Q: The target is a DUF4180 domain-containing protein from Pseudomonadota: MRILCRSNTGASLPESARCLGETDRTEFAPLKVGDEYIVYGLMFRFSRVDFLVCPDGMAPYWMPSNLFAIADSGLPAWQICLTGQVRDYQALMGAFGITAFIGYDALVNDYQHYVGILERDPVQLQKFFAAKHSVDQWQNARSVDGLS

The starting minibinder is: MELVFKDSEDIAEFIKKNLPEITEEELEELFKEAQEVIKKNKDPLNYNYFIELVFHFYYKYKEEKQ

Predicted complex (target, then binder):
Amino acid sequence: MRILCRSNTGASLPESARCLGETDRTEFAPLKVGDEYIVYGLMFRFSRVDFLVCPDGMAPYWMPSNLFAIADSGLPAWQICLTGQVRDYQALMGAFGITAFIGYDALVNDYQHYVGILERDPVQLQKFFAAKHSVDQWQNARSVDGLS
Amino acid sequence: MELVFKDSEDIAEFIKKNLPEITEEELEELFKEAQEVIKKNKDPLNYNYFIELVFHFYYKYKEEKQ
Repeated sequence: MRILCRSNTGASLPESARCLGETDRTEFAPLKVGDEYIVYGLMFRFSRVDFLVCPDGMAPYWMPSNLFAIADSGLPAWQICLTGQVRDYQALMGAFGITAFIGYDALVNDYQHYVGILERDPVQLQKFFAAKHSVDQWQNARSVDGLS
Repeated sequence: MELVFKDSEDIAEFIKKNLPEITEEELEELFKEAQEVIKKNKDPLNYNYFIELVFHFYYKYKEEKQ
């Protein structure tokens, strides 16, 4: 999936999508309006979908999908985690209303990988960048095939 | 941290509303831990990421105390 950044502030979030207390002035660094990004995972929370993006090439972030237009809706051969059915994910997801993840194997099957992404654990970030490379290759192959 | 001071008050209010049993001491410790992750990794100051870290550490430590 490839997305186009239309906004980098909370002003584009409807009230119902402000799940983390966002205001019109909330800023979503390091997003740049007009830039395109590749999506590395989906998180379903309450009335919102968040995209896993790596906008500066240095760190992954969960960003509200409301900030973007979808340029390519295609997804890789990803898996789903229903958080209500996975013990480790159940313990945390009550506070955030997270009901599902869609993404690469480690993201949806290894809770410690999800944790390590948040905590910037070097081993887990290395796994993320390996998955990122694979997704980037898949996404770029689609763009070449669509040269017209 | 002065821009974060304003945001920290908004964040603290949101967290207390959603975690009514949190003590001021616990909240201060969670803020400190979340700030250390951001500082150590030179992450840009992102309001949502900071809140995600605070809630993550809250649950992490509640699970460890059980």

A: Every structure and outcome here reflects a computer prediction of the interface rather than a measurement.

Q: The first candidate is Y49W. What does the binder's Tyr49 touch?

A: It rests against the target's Tyr61, Leu118 and Arg120, hydrogen bonding to Arg120 and the Leu118 backbone. The mutation is predicted to be tolerated. Tryptophan keeps the backbone bond and the packing with Tyr61 and Arg120, which may suffice. Only improvements carry forward, so the start remains the reference, the best design so far.

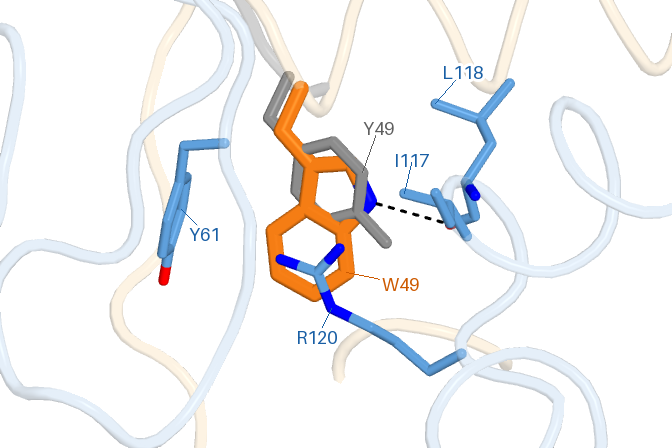
Y49W is shown with the old side chain gray, the new one orange, and target residues including Tyr61, Leu118 and Arg120 blue. Each close-up shows one of several predicted models, with close polar atoms joined by dashes; only those that persist from model to model count as bonds in the text.

Q: What about E52D?

A: The binder's Glu52 forms a salt bridge with target Arg45 but lies near the negative Asp50. Shortening it is predicted to be advantageous. Aspartate keeps the bridge without that close approach, probably easing repulsion. This candidate becomes the reference.

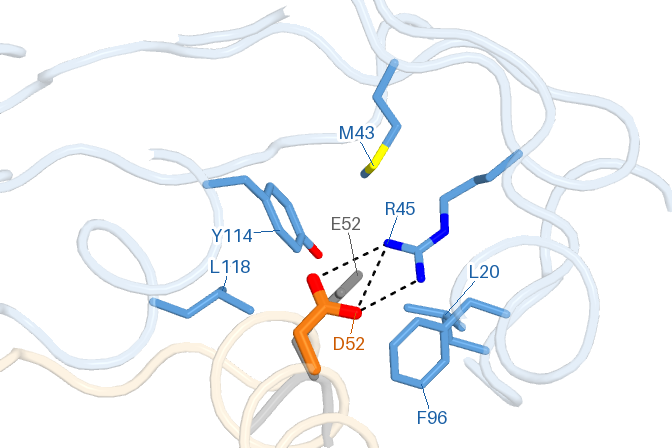
E52D is shown near target Arg45 and Leu118.

Q: And L45M, Y47D and F57Y together?

A: The binder's loop residue Leu45 grazes target Ala29. In helix 3, Tyr47 meets target Leu20, Gly21, Glu22 and Thr26, bonding to the first two backbones, while Phe57 leans on target Glu119. The trio is predicted to be tolerated, leaving the reference unchanged. Met45 and Tyr57 keep the old contacts, but Asp47 only brushes target Thr26 and Glu27. A new hydrogen bond from binder Asn48 to target Arg48 may compensate.

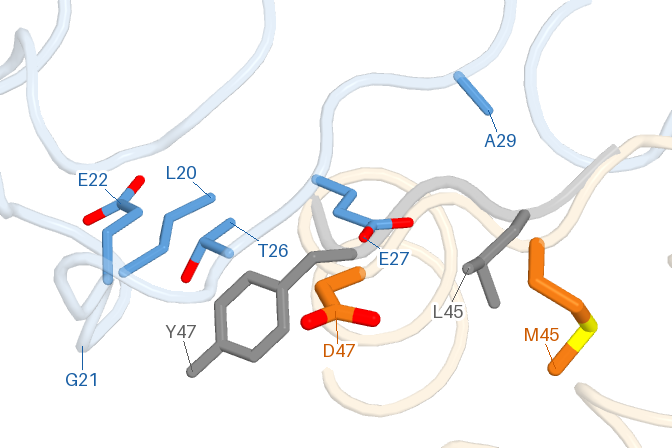
Y47D and L45M appear with target Leu20, Thr26, Glu27 and Ala29.

Q: How does F55M fare?

A: Phe55, in binder helix 3, lies against target Ala95 and Phe96. Methionine is predicted to be tolerated. It touches both, suggesting that a flexible nonpolar chain can replace the ring.

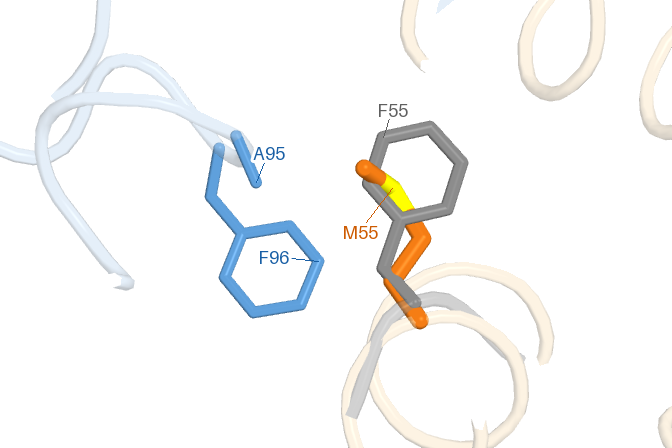
F55M is drawn beside target Ala95 and Phe96.

Q: What happens with F14H in helix 1?

A: The binder's Phe14 covers target loop residues Cys19, Leu20 and Gly21. This mutation is also predicted to be tolerated. Histidine loses Cys19 but hydrogen bonds to the Gly21 backbone, perhaps an even trade.

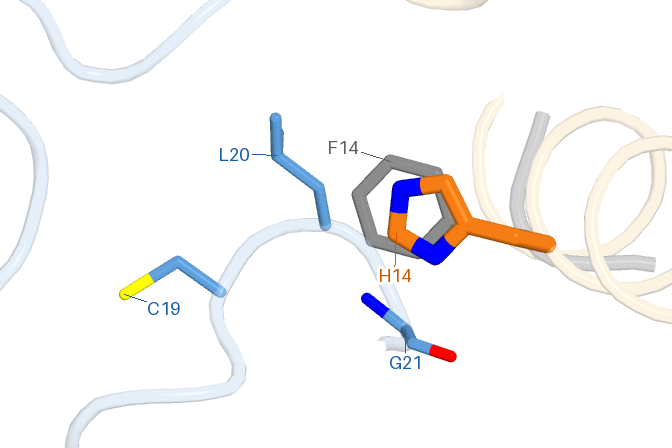
F14H appears with target Cys19, Leu20 and Gly21.

Q: What about combining Y49R, H56D and K60L?

A: All lie in binder helix 3. Tyr49 engages target Tyr61, Leu118 and Arg120; His56 touches target Val115 and Leu118 and hydrogen bonds to Glu119; Lys60 forms a salt bridge with that glutamate. The combination is predicted to be severely damaging, and the binder cannot be placed reliably. Removing a positive charge and adding a negative one near Glu119 may contribute, but no single mutation can be blamed.

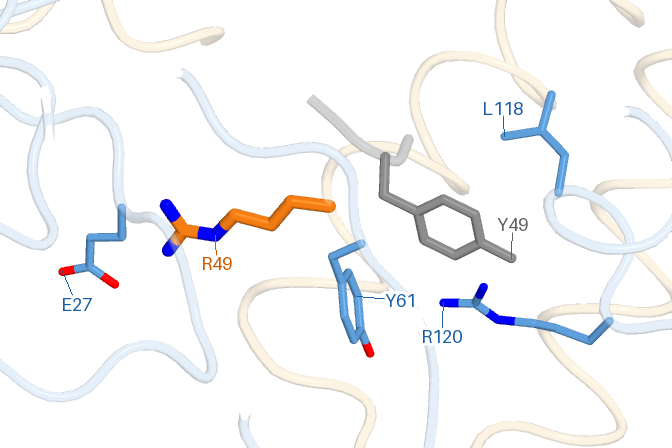
Y49R is overlaid on the reference pose near target Tyr61, Leu118 and Arg120.

Q: What does N48Y do?

A: Asn48, early in binder helix 3, contacts target Leu20. Tyrosine here is predicted to be severely damaging. It meets target Phe28 and Trp62 instead, and despite those aromatic neighbours it may be too bulky for the site.

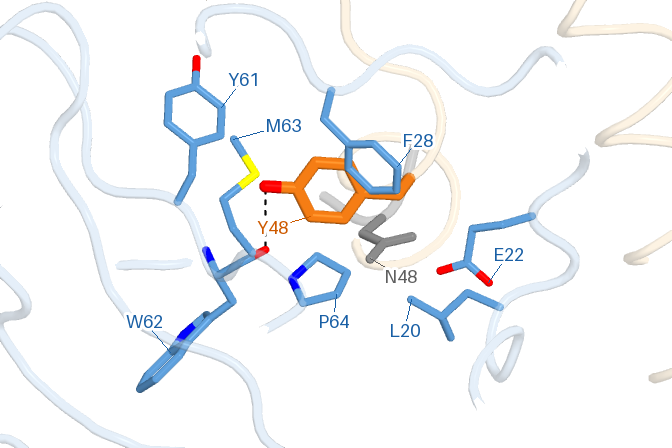
N48Y is shown among target Leu20, Phe28 and Trp62.

Q: And N48R?

A: Replacing the same asparagine beside target Leu20 is predicted to be damaging. The new arginine touches target Leu20 and Trp62 and forms a salt bridge with Asp50, but also approaches the target's positive Arg45 and Arg48. Bulk and repulsion plausibly outweigh the bridge.

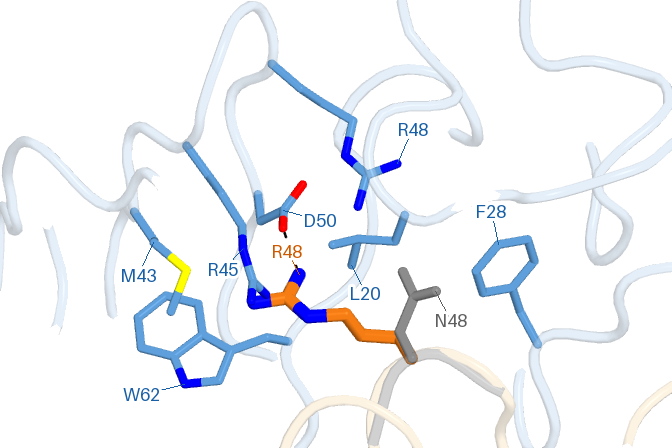
N48R appears with target Arg45, Arg48, Asp50 and Trp62.

Q: How about L53Y?

A: Leu53, in binder helix 3, sits against target Leu118. The candidate is predicted to be severely damaging. Tyrosine reaches both Leu118 and Glu119, while binder Tyr49 loses its hydrogen bond to target Arg120. The larger ring may disturb a closely fitted patch.

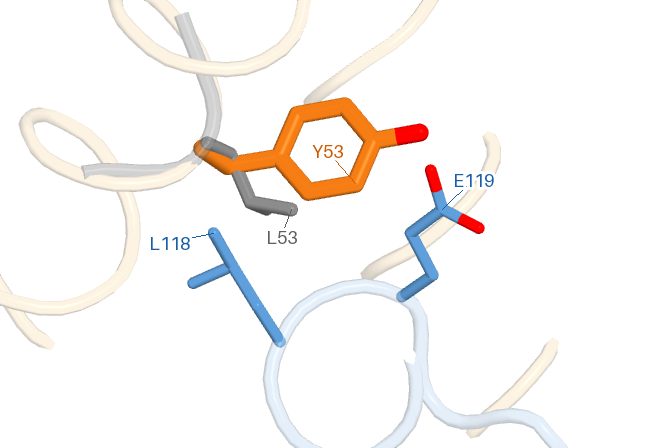
L53Y is drawn beside target Leu118 and Glu119.

Q: What comes of F14V?

A: Binder Phe14 spans target Cys19, Leu20 and Gly21, and valine is predicted to be tolerated. It retains only Leu20, so covering the whole stretch appears unnecessary.

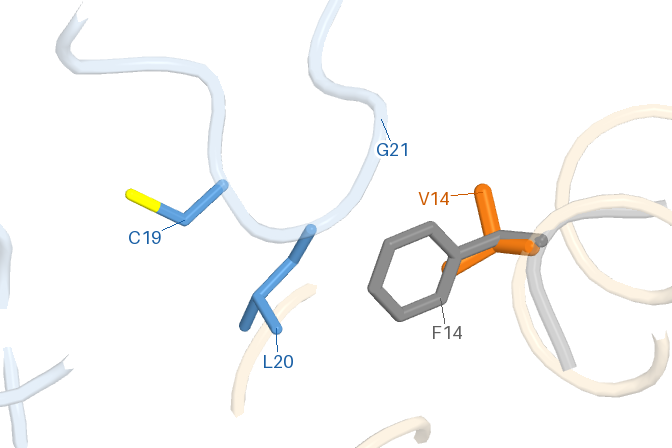
F14V is shown with target Cys19, Leu20 and Gly21.

Q: And F14Y, Y47F and Y49F together?

A: Binder Phe14 and Tyr47 both meet target Leu20 and Gly21, with Tyr47 bonding to their backbones, while Tyr49 bonds to target Leu118 and Arg120. The set is predicted to be damaging. Both phenylalanines keep their packing but lose those bonds. New ones form, including binder Tyr14 to the target's Cys19 backbone and a backbone pairing of binder Phe47 with target Glu27. The missing hydroxyls may matter more, though no mutation is isolated.

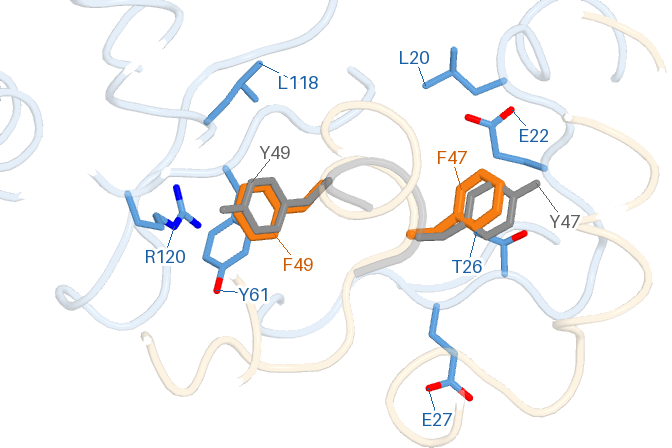
Y47F and Y49F appear with target Leu20, Glu27, Leu118 and Arg120.

Q: What about E29F, F55M and Y59A?

A: Glu29, in binder helix 2, has no lasting target contact. Binder Phe55 touches target Ala95 and Phe96, and Tyr59 also touches that alanine. Together the mutations are predicted to be advantageous, and all three join the reference. Phe29 stays off the interface, Met55 meets target Phe96, and Ala59 meets target Leu92. Binder Phe14 shifts toward target Phe46 and, along with binder Ile15, reaches Phe96. Smaller side chains may let helix 1 approach. F55M alone makes no clear difference, and the credit cannot be assigned further.

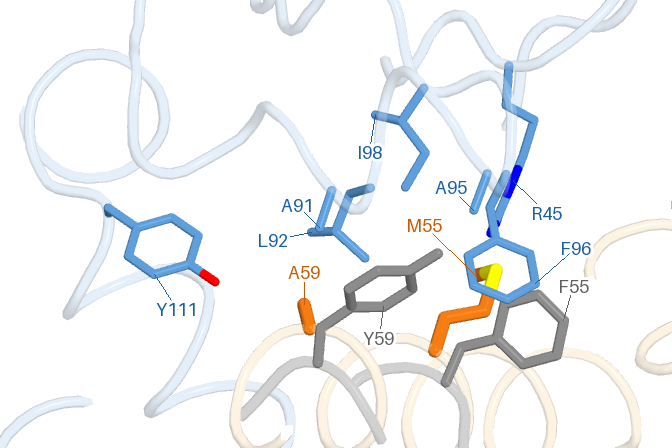
F55M and Y59A are drawn near target Leu92, Ala95 and Phe96.

Q: How does N46I turn out?

A: The binder's loop residue Asn46 hydrogen bonds to the target's Ala29 backbone and nestles against Ala29, Tyr61 and Met63. Isoleucine is predicted to be severely damaging, with no dependable binding arrangement emerging. Its branched, nonpolar side chain cannot make that bond, a likely cause.

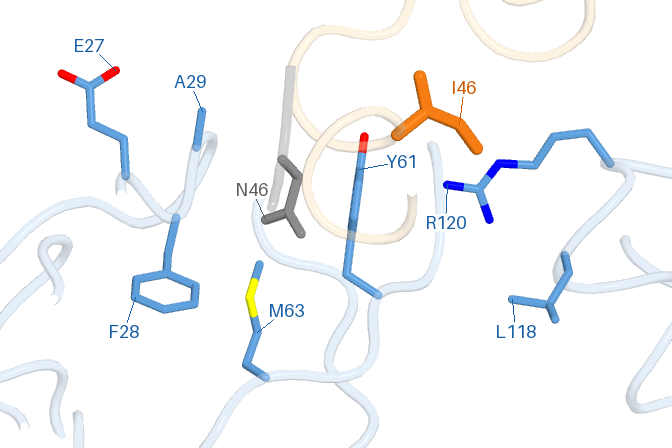
N46I is overlaid on the reference pose near target Ala29, Tyr61 and Met63.

Q: And N18Q?

A: Asn18, in binder helix 1, only skims target Phe46, Ala95 and Phe96. The mutation is predicted to be advantageous and enters the reference. Glutamine lies against both rings and hydrogen bonds to the Ala95 backbone, so its extra methylene probably supplies the necessary reach.

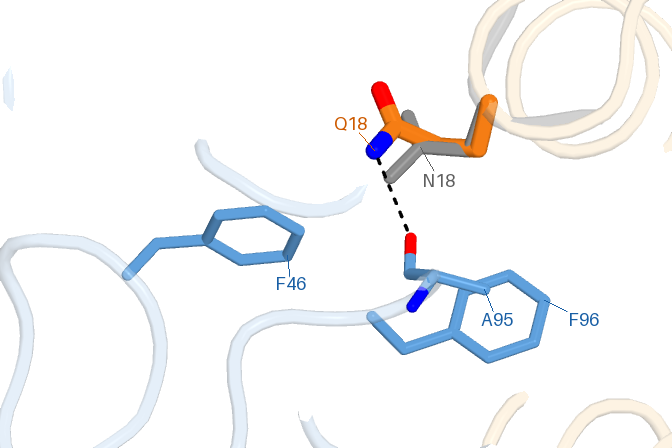
N18Q appears with target Phe46, Ala95 and Phe96.

Q: What about L19F next door?

A: The binder's loop residue Leu19 rests on target Phe96. Phenylalanine is predicted to be damaging. It touches target Ala95 instead, and binder Phe14, Ile15 and Gln18 all lose Phe96, suggesting that the ring disrupts their shared packing.

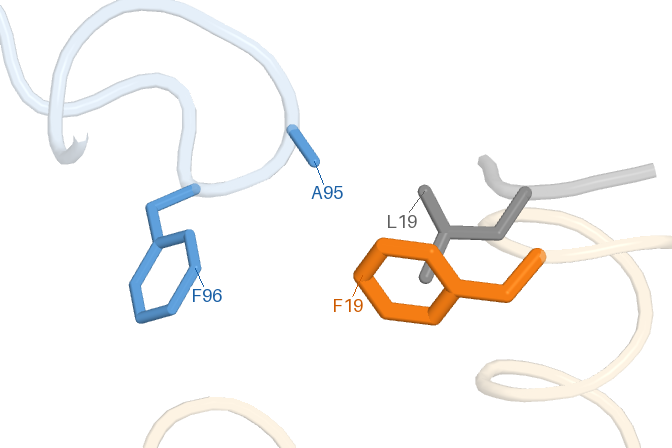
L19F is shown beside target Ala95 and Phe96.

Q: What happens with N48P?

A: In the current reference, binder Asn48 touches target Phe28, Trp62 and Pro64, and hydrogen bonds to target Arg48, Asp50 and the Trp62 backbone. Proline is predicted to be tolerated. It keeps only Phe28, so those bonds seem dispensable. Proline often suits the start of a helix, and compactness may distinguish it from tyrosine and arginine.

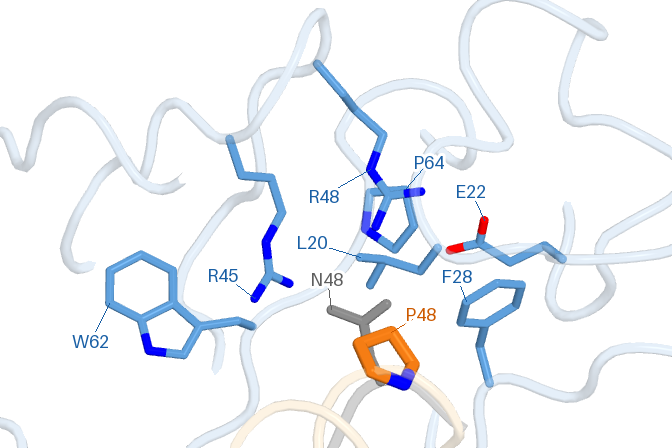
N48P appears among target Phe28, Arg48, Trp62 and Pro64.

Q: And K65Q?

A: Lys65, near the binder's end, makes no persistent target contact. The mutation is predicted to be tolerated. Glutamine makes none either, which probably explains the unchanged result.

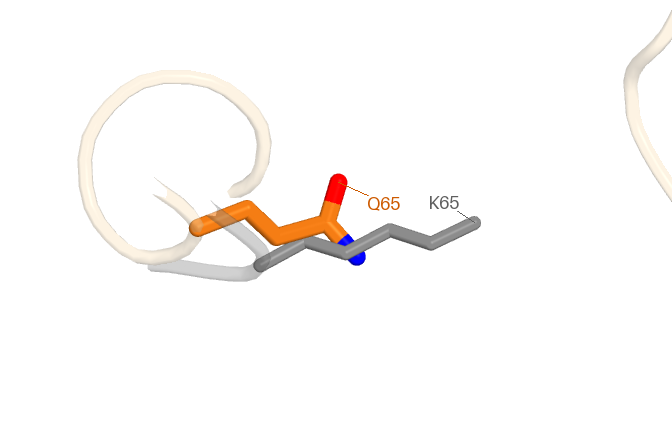
K65Q is shown with no target residue close enough to draw.

Q: Which design is best overall?

A: The one carrying N18Q, E29F, E52D, F55M and Y59A, a set predicted to be strongly advantageous over the start, with a confidently modelled interface: MELVFKDSEDIAEFIKKQLPEITEEELEFLFKEAQEVIKKNKDPLNYNYFIDLVMHFYAKYKEEKQ

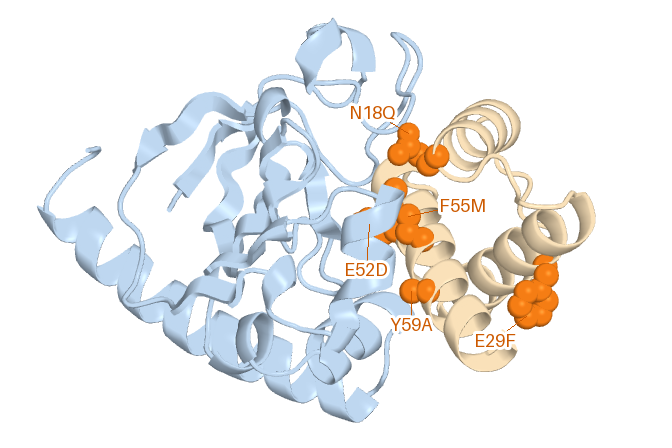
The final complex shows the target in pale blue and the binder in pale orange, with mutated side chains as orange spheres.

Q: What does this target want from a binder?

A: The predictions favor a helix that sets Tyr49, Leu53 and His56 against the target's Leu118 region, with Lys60 pairing with target Glu119 and a short acid at 52 pairing with target Arg45. Binder position 49 seems to suit an aromatic hydrogen bond donor, 46 an amide that can bond to the target's Ala29 backbone, and 48 a compact residue.

Around target Phe96, they favor shared nonpolar packing from binder Phe14, Ile15, Leu19 and Met55, plus glutamine's reach at 18, in a design with a small residue at 59. They disfavor large rings at binder positions 19, 48 and 53, arginine at 48 and isoleucine at 46, along with combinations that strip polar contacts from the target's Leu118 to Arg120 stretch.